Q: The target is a winged helix-turn-helix transcriptional regulator from Streptomyces: MYATLGPQAARTFLAADTFDRDSPTRAVLGHVTNRWASLILAALTEGPYRYSALHHRIGGISQQMLSRNLKSLVGYGLVDRSKQANFPPHVTYTLTARGAELAEPLCALIHRVGAHAHELLQDQAESPTASKRHAPTSMTAEEGDPA

The starting nanobody is: QVQLVESGGGLVQAGGSLRLSCAASGRTSRRYPMGWFRQAQGKEREFVATIFLNTDITYYTNSVKGRFTISRDDATNTVYLQMNSLKPEDTAIYYCAALRNGLAYLIEKPSAYDYWGQGTQVTVSS

A model of the two together, with the target as the first chain:
Amino acid sequence: MYATLGPQAARTFLAADTFDRDSPTRAVLGHVTNRWASLILAALTEGPYRYSALHHRIGGISQQMLSRNLKSLVGYGLVDRSKQANFPPHVTYTLTARGAELAEPLCALIHRVGAHAHELLQDQAESPTASKRHAPTSMTAEEGDPA
Amino acid sequence: QVQLVESGGGLVQAGGSLRLSCAASGRTSRRYPMGWFRQAQGKEREFVATIFLNTDITYYTNSVKGRFTISRDDATNTVYLQMNSLKPEDTAIYYCAALRNGLAYLIEKPSAYDYWGQGTQVTVSS
């Protein structure tokens, strides 16, 4: 008997547990979409990397953060860590099929962020919240100043 | 948009060597991973070797490890397959191909490659 609520239904709507703080979806999402994990997955869409090459590819990542995120991504089956039999042996990181599936939307997001990054940073630096730090001229005792 | 042209095939005695070349040209400057496939008479096209141009990481099918070496020359945008210790079983048409992405789990699948050369015949006599 064929199920009618397969993967297409999941793609149409967010997982039911998306906003539950302790849900499996939230736990995995955090490990996949964090700053470094997203960049690691994106870099691996370019091809396989040895550890030191990946460290250099992702500017600003510490070895601790790279190792932690690689271990997590390998543990989820999104990244494959393999030793090549050739001498000298080389550890190589690549995307699995599942990893590539998740990396695709992440790369699309990163592309969109890149297209707007300068404008978004400009808008943040010019935010009017600093210009509103002055107390309003109508702030008087009659208004019940809370502080 | 990428054109691939193989050269260097020919007839060689068993135990001999050949060097295949694949010159890449085209409008895009993307550094696609490049590889070699071969097709023997009456058989399906099979993976031989791939090189990822961003890191020089290489992959080989088991039957050629230790005998074949894939390499590249960025100045000429050319990929090479050095074939040593050739055997009659290596007789095939050799195709150069470019993978449209960096996904290593796809390197053995001909359907994953977007660009192909016309092929060059390698014949190894006993």

A: All structures and binding outcomes here are predictions, with no measurements behind them.

Q: Numbering each chain sequentially, what do Leu103Asp and Tyr105Leu do in the binder's CDR3?

A: Leu103 rests against the target's Leu95 and Ala100, and Tyr105 against its Thr96, Ala97 and Ala100. The variant is expected to be a much weaker binder than the start, which remains the working design. No reliable pose emerges; a charge on this largely nonpolar patch may be costly.

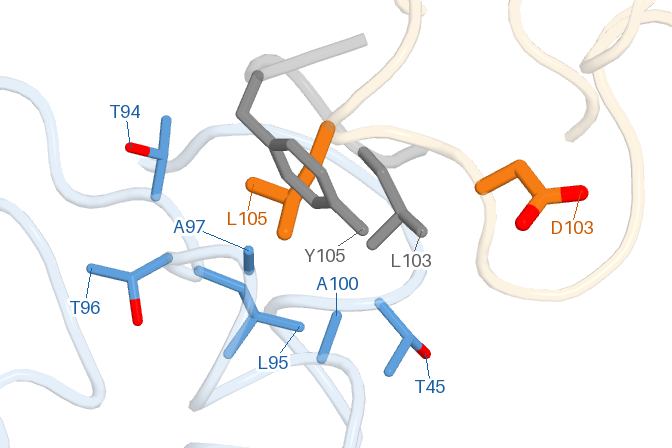
Leu103Asp and Tyr105Leu near target Leu95 and Ala100, with old side chains gray, new ones orange and target residues blue. Here and below, any dashes link polar atoms that lie close in one sampled model; a bond that most other predictions lack is treated as absent in the text.

Q: What about Ile57Trp with Asn101Gly?

A: Ile57 in CDR2 lies along target Pro48, Tyr49 and Arg50, while Asn101 in CDR3 grazes target Thr45. The pair is predicted to diminish binding sharply. The binder's placement becomes uncertain, perhaps because tryptophan is too bulky or glycine loosens CDR3.

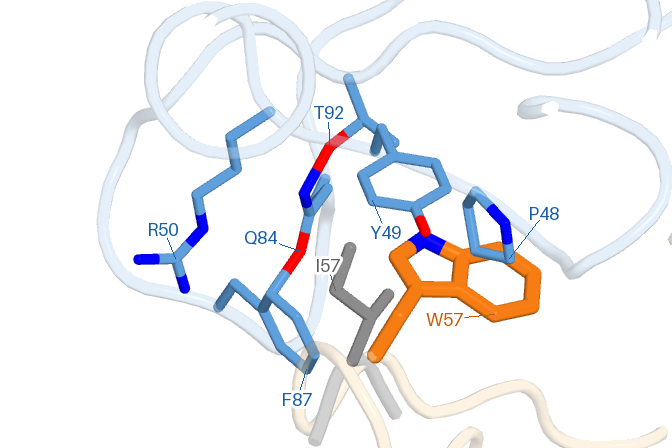
Ile57Trp beside target Pro48, Tyr49 and Arg50.

Q: And Thr55Leu with Gly102Ser?

A: Thr55 in CDR2 hydrogen-bonds to the target's Pro48 backbone and touches its Tyr49. Gly102 in CDR3 bonds backbone to backbone with target Thr45 and Gly47. A weaker binder is expected. Leucine, lacking a hydroxyl, only packs against target Tyr49 and Ala53, serine bonds to the target's Glu46 backbone instead, and binder Ile57 leaves Tyr49. The new contacts apparently do not repay the lost bonds.

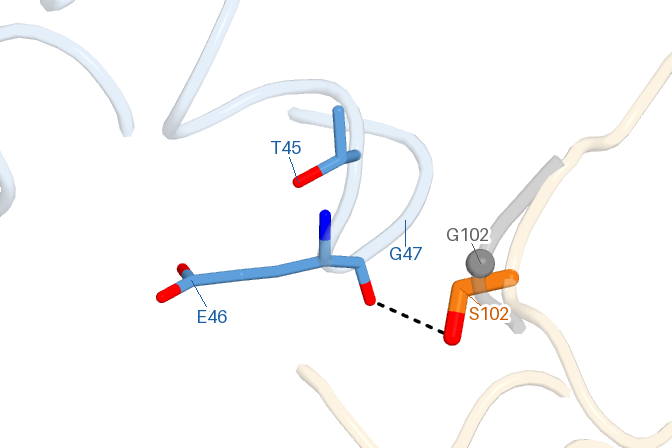
Gly102Ser beside target Thr45, Glu46 and Gly47.

Q: How do Tyr59Arg and Leu103Asn fare?

A: Tyr59 in CDR2 touches target Pro48, and Leu103 meets target Leu95 and Ala100. These substitutions are predicted to diminish binding greatly. The complex is poorly defined, plausibly because both put strongly polar groups against nonpolar surfaces.

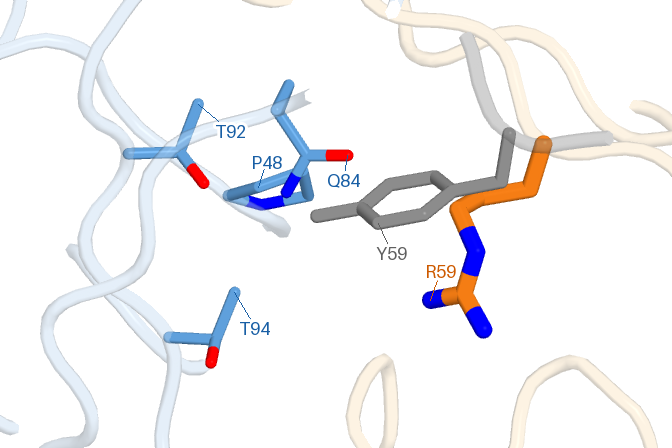
Tyr59Arg near target Pro48, Gln84 and Thr92.

Q: What happens with Thr55His and Gly102Arg?

A: The original residues bond to the target backbone at Pro48, Thr45 and Gly47. This variant is expected to be a weaker binder. His55 touches target Ala53 and bonds through its backbone to Arg50, while Arg102 just leans on target Glu46. Binder Phe52 and Tyr59 lose target Gly47 and Pro48, respectively, suggesting that the larger residues shift the fit.

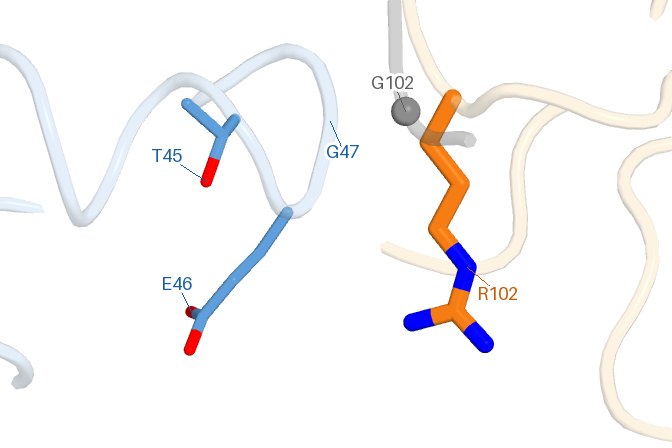
Gly102Arg beside target Thr45, Glu46 and Gly47.

Q: And Phe52Tyr with Thr55Lys?

A: Phe52 in CDR2 covers target Gly47 and Pro48, next to Thr55's hydrogen bond. The prediction is a far weaker binder. With no dependable pose, the cause is unclear, though lysine is a poor stand-in for a short hydroxyl-bearing side chain.

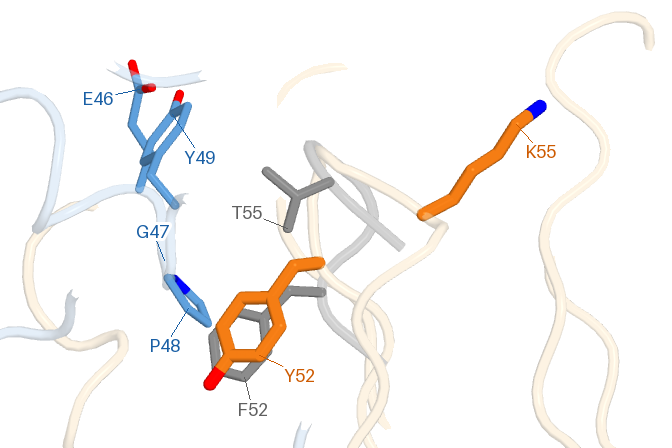
Phe52Tyr and Thr55Lys near target Gly47, Pro48 and Tyr49.

Q: What of Tyr59Leu with Gly102Gln?

A: Tyr59 contacts target Pro48, and Gly102 bonds to target Thr45 and Gly47. Replacing both is predicted to diminish binding severely. No clear arrangement emerges; glutamine may obstruct the close backbone approach that glycine allows.

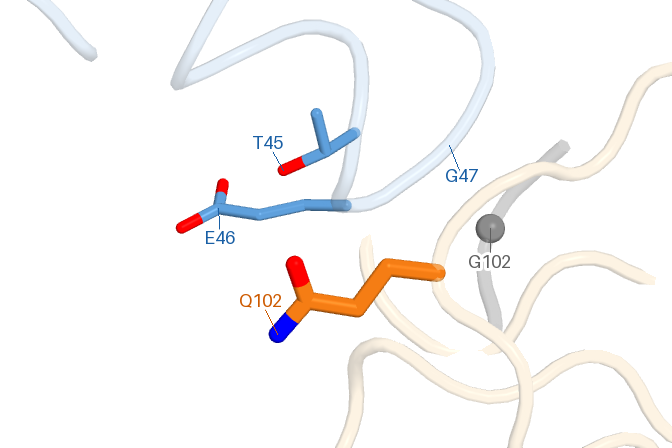
Gly102Gln laid onto the working design's pose, near target Thr45 and Gly47.

Q: Suppose Thr55Phe accompanies Tyr105Leu?

A: Thr55 holds target Pro48 and Tyr49, while Tyr105 covers target Thr96, Ala97 and Ala100. A much weaker binder is expected. Its position is unresolved, but losing a hydrogen bond and a broad ring could loosen both patches.

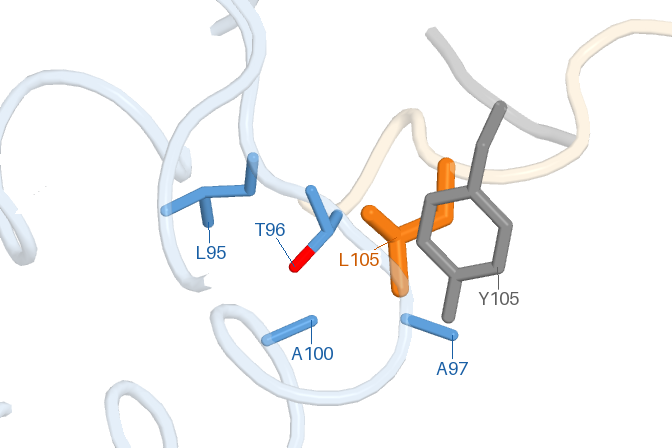
Tyr105Leu near target Thr96, Ala97 and Ala100.

Q: What do Phe52Tyr and Ala104Ser do?

A: Phe52 sits on target Gly47 and Pro48, and Ala104 in CDR3 on target Thr94. The combination is predicted to diminish binding greatly. Each substitution adds a hydroxyl that might be costly to bury, though no trustworthy pose supports that idea.

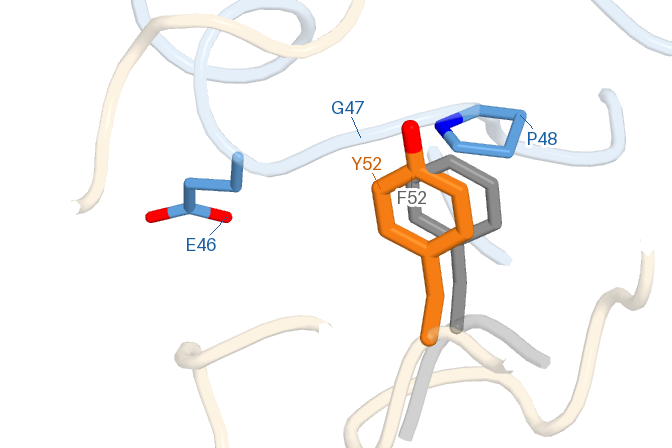
Phe52Tyr beside target Glu46, Gly47 and Pro48.

Q: And Ile57Met with Gly102Asn?

A: Ile57 spans target Pro48 to Arg50, and Gly102 pairs with the target backbone. This is expected to be a far weaker binder. Met57 keeps Pro48 but trades Tyr49 and Arg50 for target Thr92, Asn102 merely touches target Glu46, and Thr55 loses its bond. New contacts from binder Asn54 to target Glu46 and binder Tyr59 to target Gln84 seem insufficient compensation.

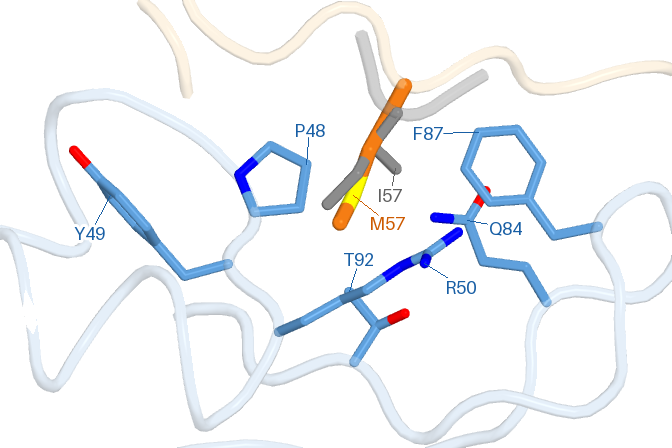
Ile57Met near target Pro48, Tyr49, Arg50 and Thr92.

Q: How about Phe52Tyr with Ala104Gly?

A: Phe52 meets target Gly47 and Pro48, and Ala104 meets target Thr94. The change is predicted to diminish binding. Tyr52 keeps the ring's contacts, while Gly104 leaves Thr94 and takes over Gly102's bond to target Thr45. Thr55 loses its bond and Leu103 loses target Leu95, although Tyr105 gains Thr45. Binder Arg31 also comes against target Arg57, so repulsion may contribute.

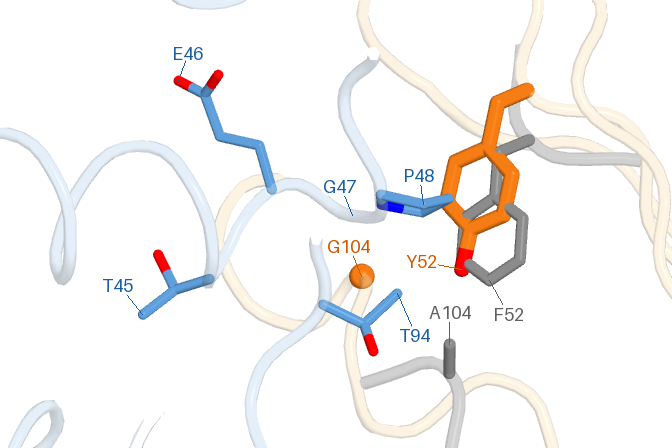
Phe52Tyr and Ala104Gly near target Thr45, Pro48 and Thr94.

Q: And Thr55Ile with Gly102Ser?

A: Both original residues hydrogen-bond to the target backbone between Thr45 and Pro48. A much weaker binder is expected, with no settled pose. The earlier Gly102Ser variant differs only in having leucine at 55 and suffers less, so isoleucine's branching may fit worse here.

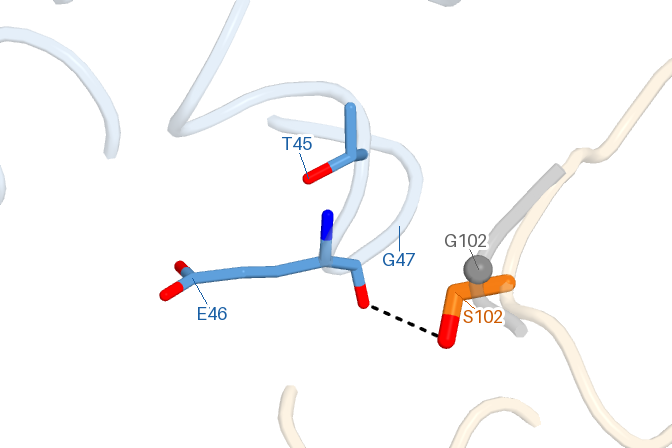
Gly102Ser near target Thr45, Glu46 and Gly47.

Q: What about Arg31Ile with Ala104Thr?

A: Arg31 in CDR1 has no lasting target contact, and Ala104 touches target Thr94. The pair is predicted to boost binding, and this variant becomes the working design. Ile31 also lacks a steady contact, Thr104 keeps Thr94, and binder Tyr32 now meets target Glu46. Threonine may fill the space better, but neither substitution can be credited alone.

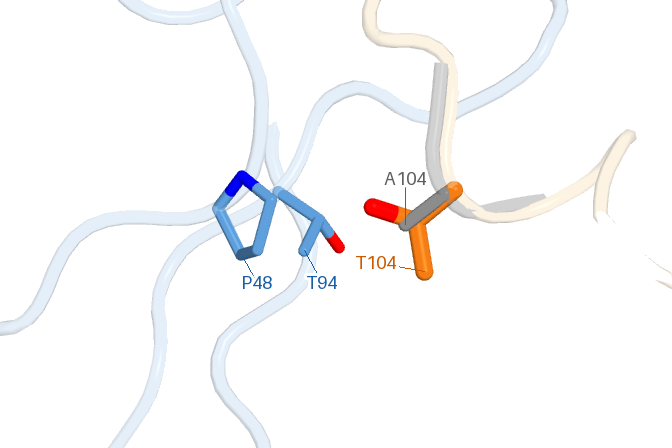
Ala104Thr near target Pro48 and Thr94.

Q: From there, what do Thr55Leu and Thr104Asp do?

A: Thr55 engages target Pro48 and Tyr49, and Thr104 rests on target Thr94. The variant is expected to be a far weaker binder than the working design. It cannot be placed reliably; a lost hydrogen bond and a partly buried charge are possible causes.

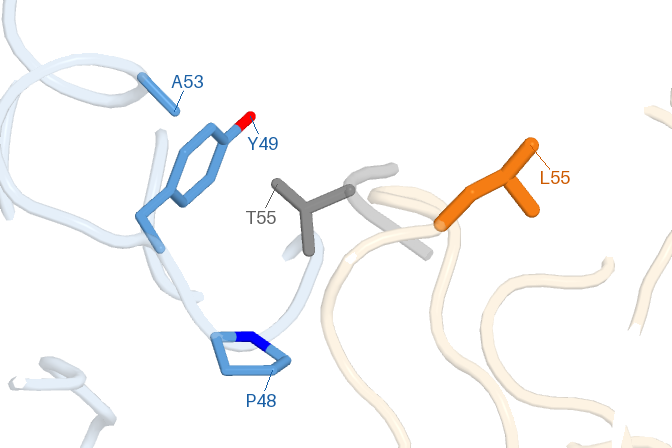
Thr55Leu laid onto the working design's pose, near target Pro48, Tyr49 and Ala53.

Q: And Asn54Tyr with Gly102Ser?

A: In the working design, Asn54 in CDR2 touches target Glu46, Gly47 and Tyr49 and bonds to the Pro48 backbone, while Gly102 bonds to target Thr45. These substitutions are predicted to diminish binding sharply. The pose is uncertain, perhaps because both crowd the target backbone.

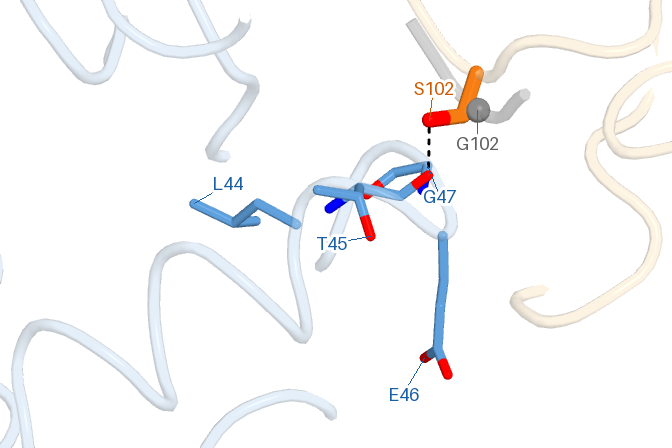
Gly102Ser near target Leu44 through Gly47.

Q: What of Asn54Gln with Gly102Asp?

A: Asn54 and Gly102 supply those same bonds to target Pro48 and Thr45. Again a much weaker binder is expected, without a convincing pose. Glutamine may overreach, and aspartate could repel target Glu46.

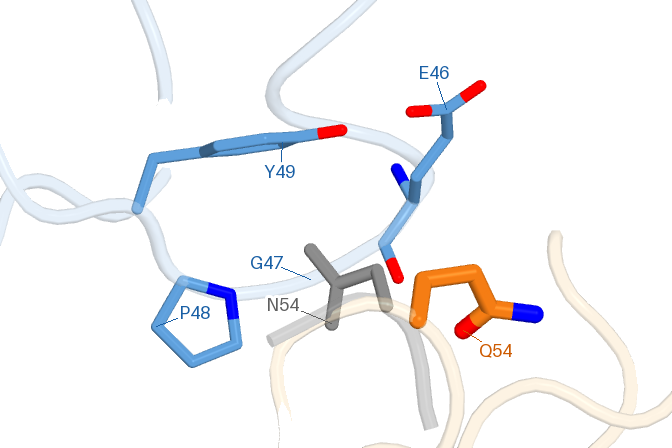
Asn54Gln beside target Glu46 through Tyr49.

Q: And Tyr32Lys with Pro33Ser?

A: In CDR1, Tyr32 leans on target Glu46, while Pro33 has no persistent contact. This variant is expected to be a stronger binder, and both substitutions are kept. Lys32 only brushes Glu46, Ser33 makes no steady contact, and Asn54 gains a bond to the target's Gly47 backbone. Charge attraction or a relaxed loop might help, but the contacts do not settle why.

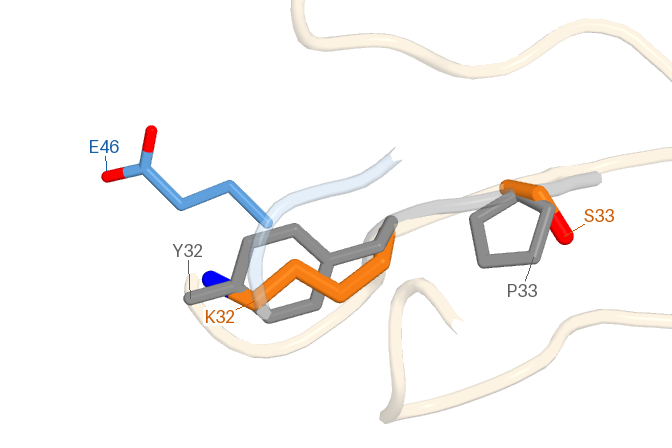
Tyr32Lys and Pro33Ser near target Glu46.

Q: Which design comes out best overall?

A: The one carrying Arg31Ile, Tyr32Lys, Pro33Ser and Ala104Thr has a confidently modelled interface and is expected to be a much stronger binder than the start: QVQLVESGGGLVQAGGSLRLSCAASGRTSRIKSMGWFRQAQGKEREFVATIFLNTDITYYTNSVKGRFTISRDDATNTVYLQMNSLKPEDTAIYYCAALRNGLTYLIEKPSAYDYWGQGTQVTVSS

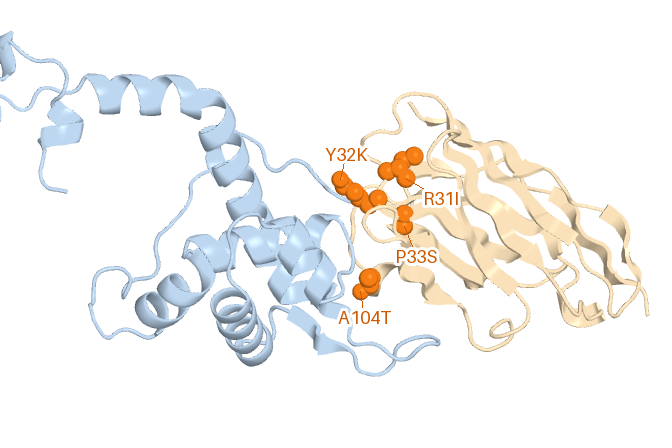
The final complex, with the target pale blue, the binder pale orange and side chains that differ from the start as orange spheres.

Q: What does this target want from a binder?

A: The predictions favor a close fit along the target's Thr45 to Arg50 stretch. Binder Phe52, Ile57 and Tyr59 surround its Pro48 with aromatic and aliphatic surfaces, while short, polar Asn54 and Thr55, together with Gly102, bond to its backbone. The backbone of binder Thr58 adds a bond to target Asn86. On the target's Thr94 to Ala100 patch, they favor nonpolar Leu103, aromatic Tyr105 and compact, neutral Thr104, which also reaches Pro48 in the final design.

They disfavor variants that add a side chain at 102, enlarge 54 or 55, make 103 polar or put a charge at 104. Because substitutions come in pairs, these individual preferences are inferences. Both predicted gains retain the core interface residues, apart from a modest change at 104, and alter CDR1 at the rim.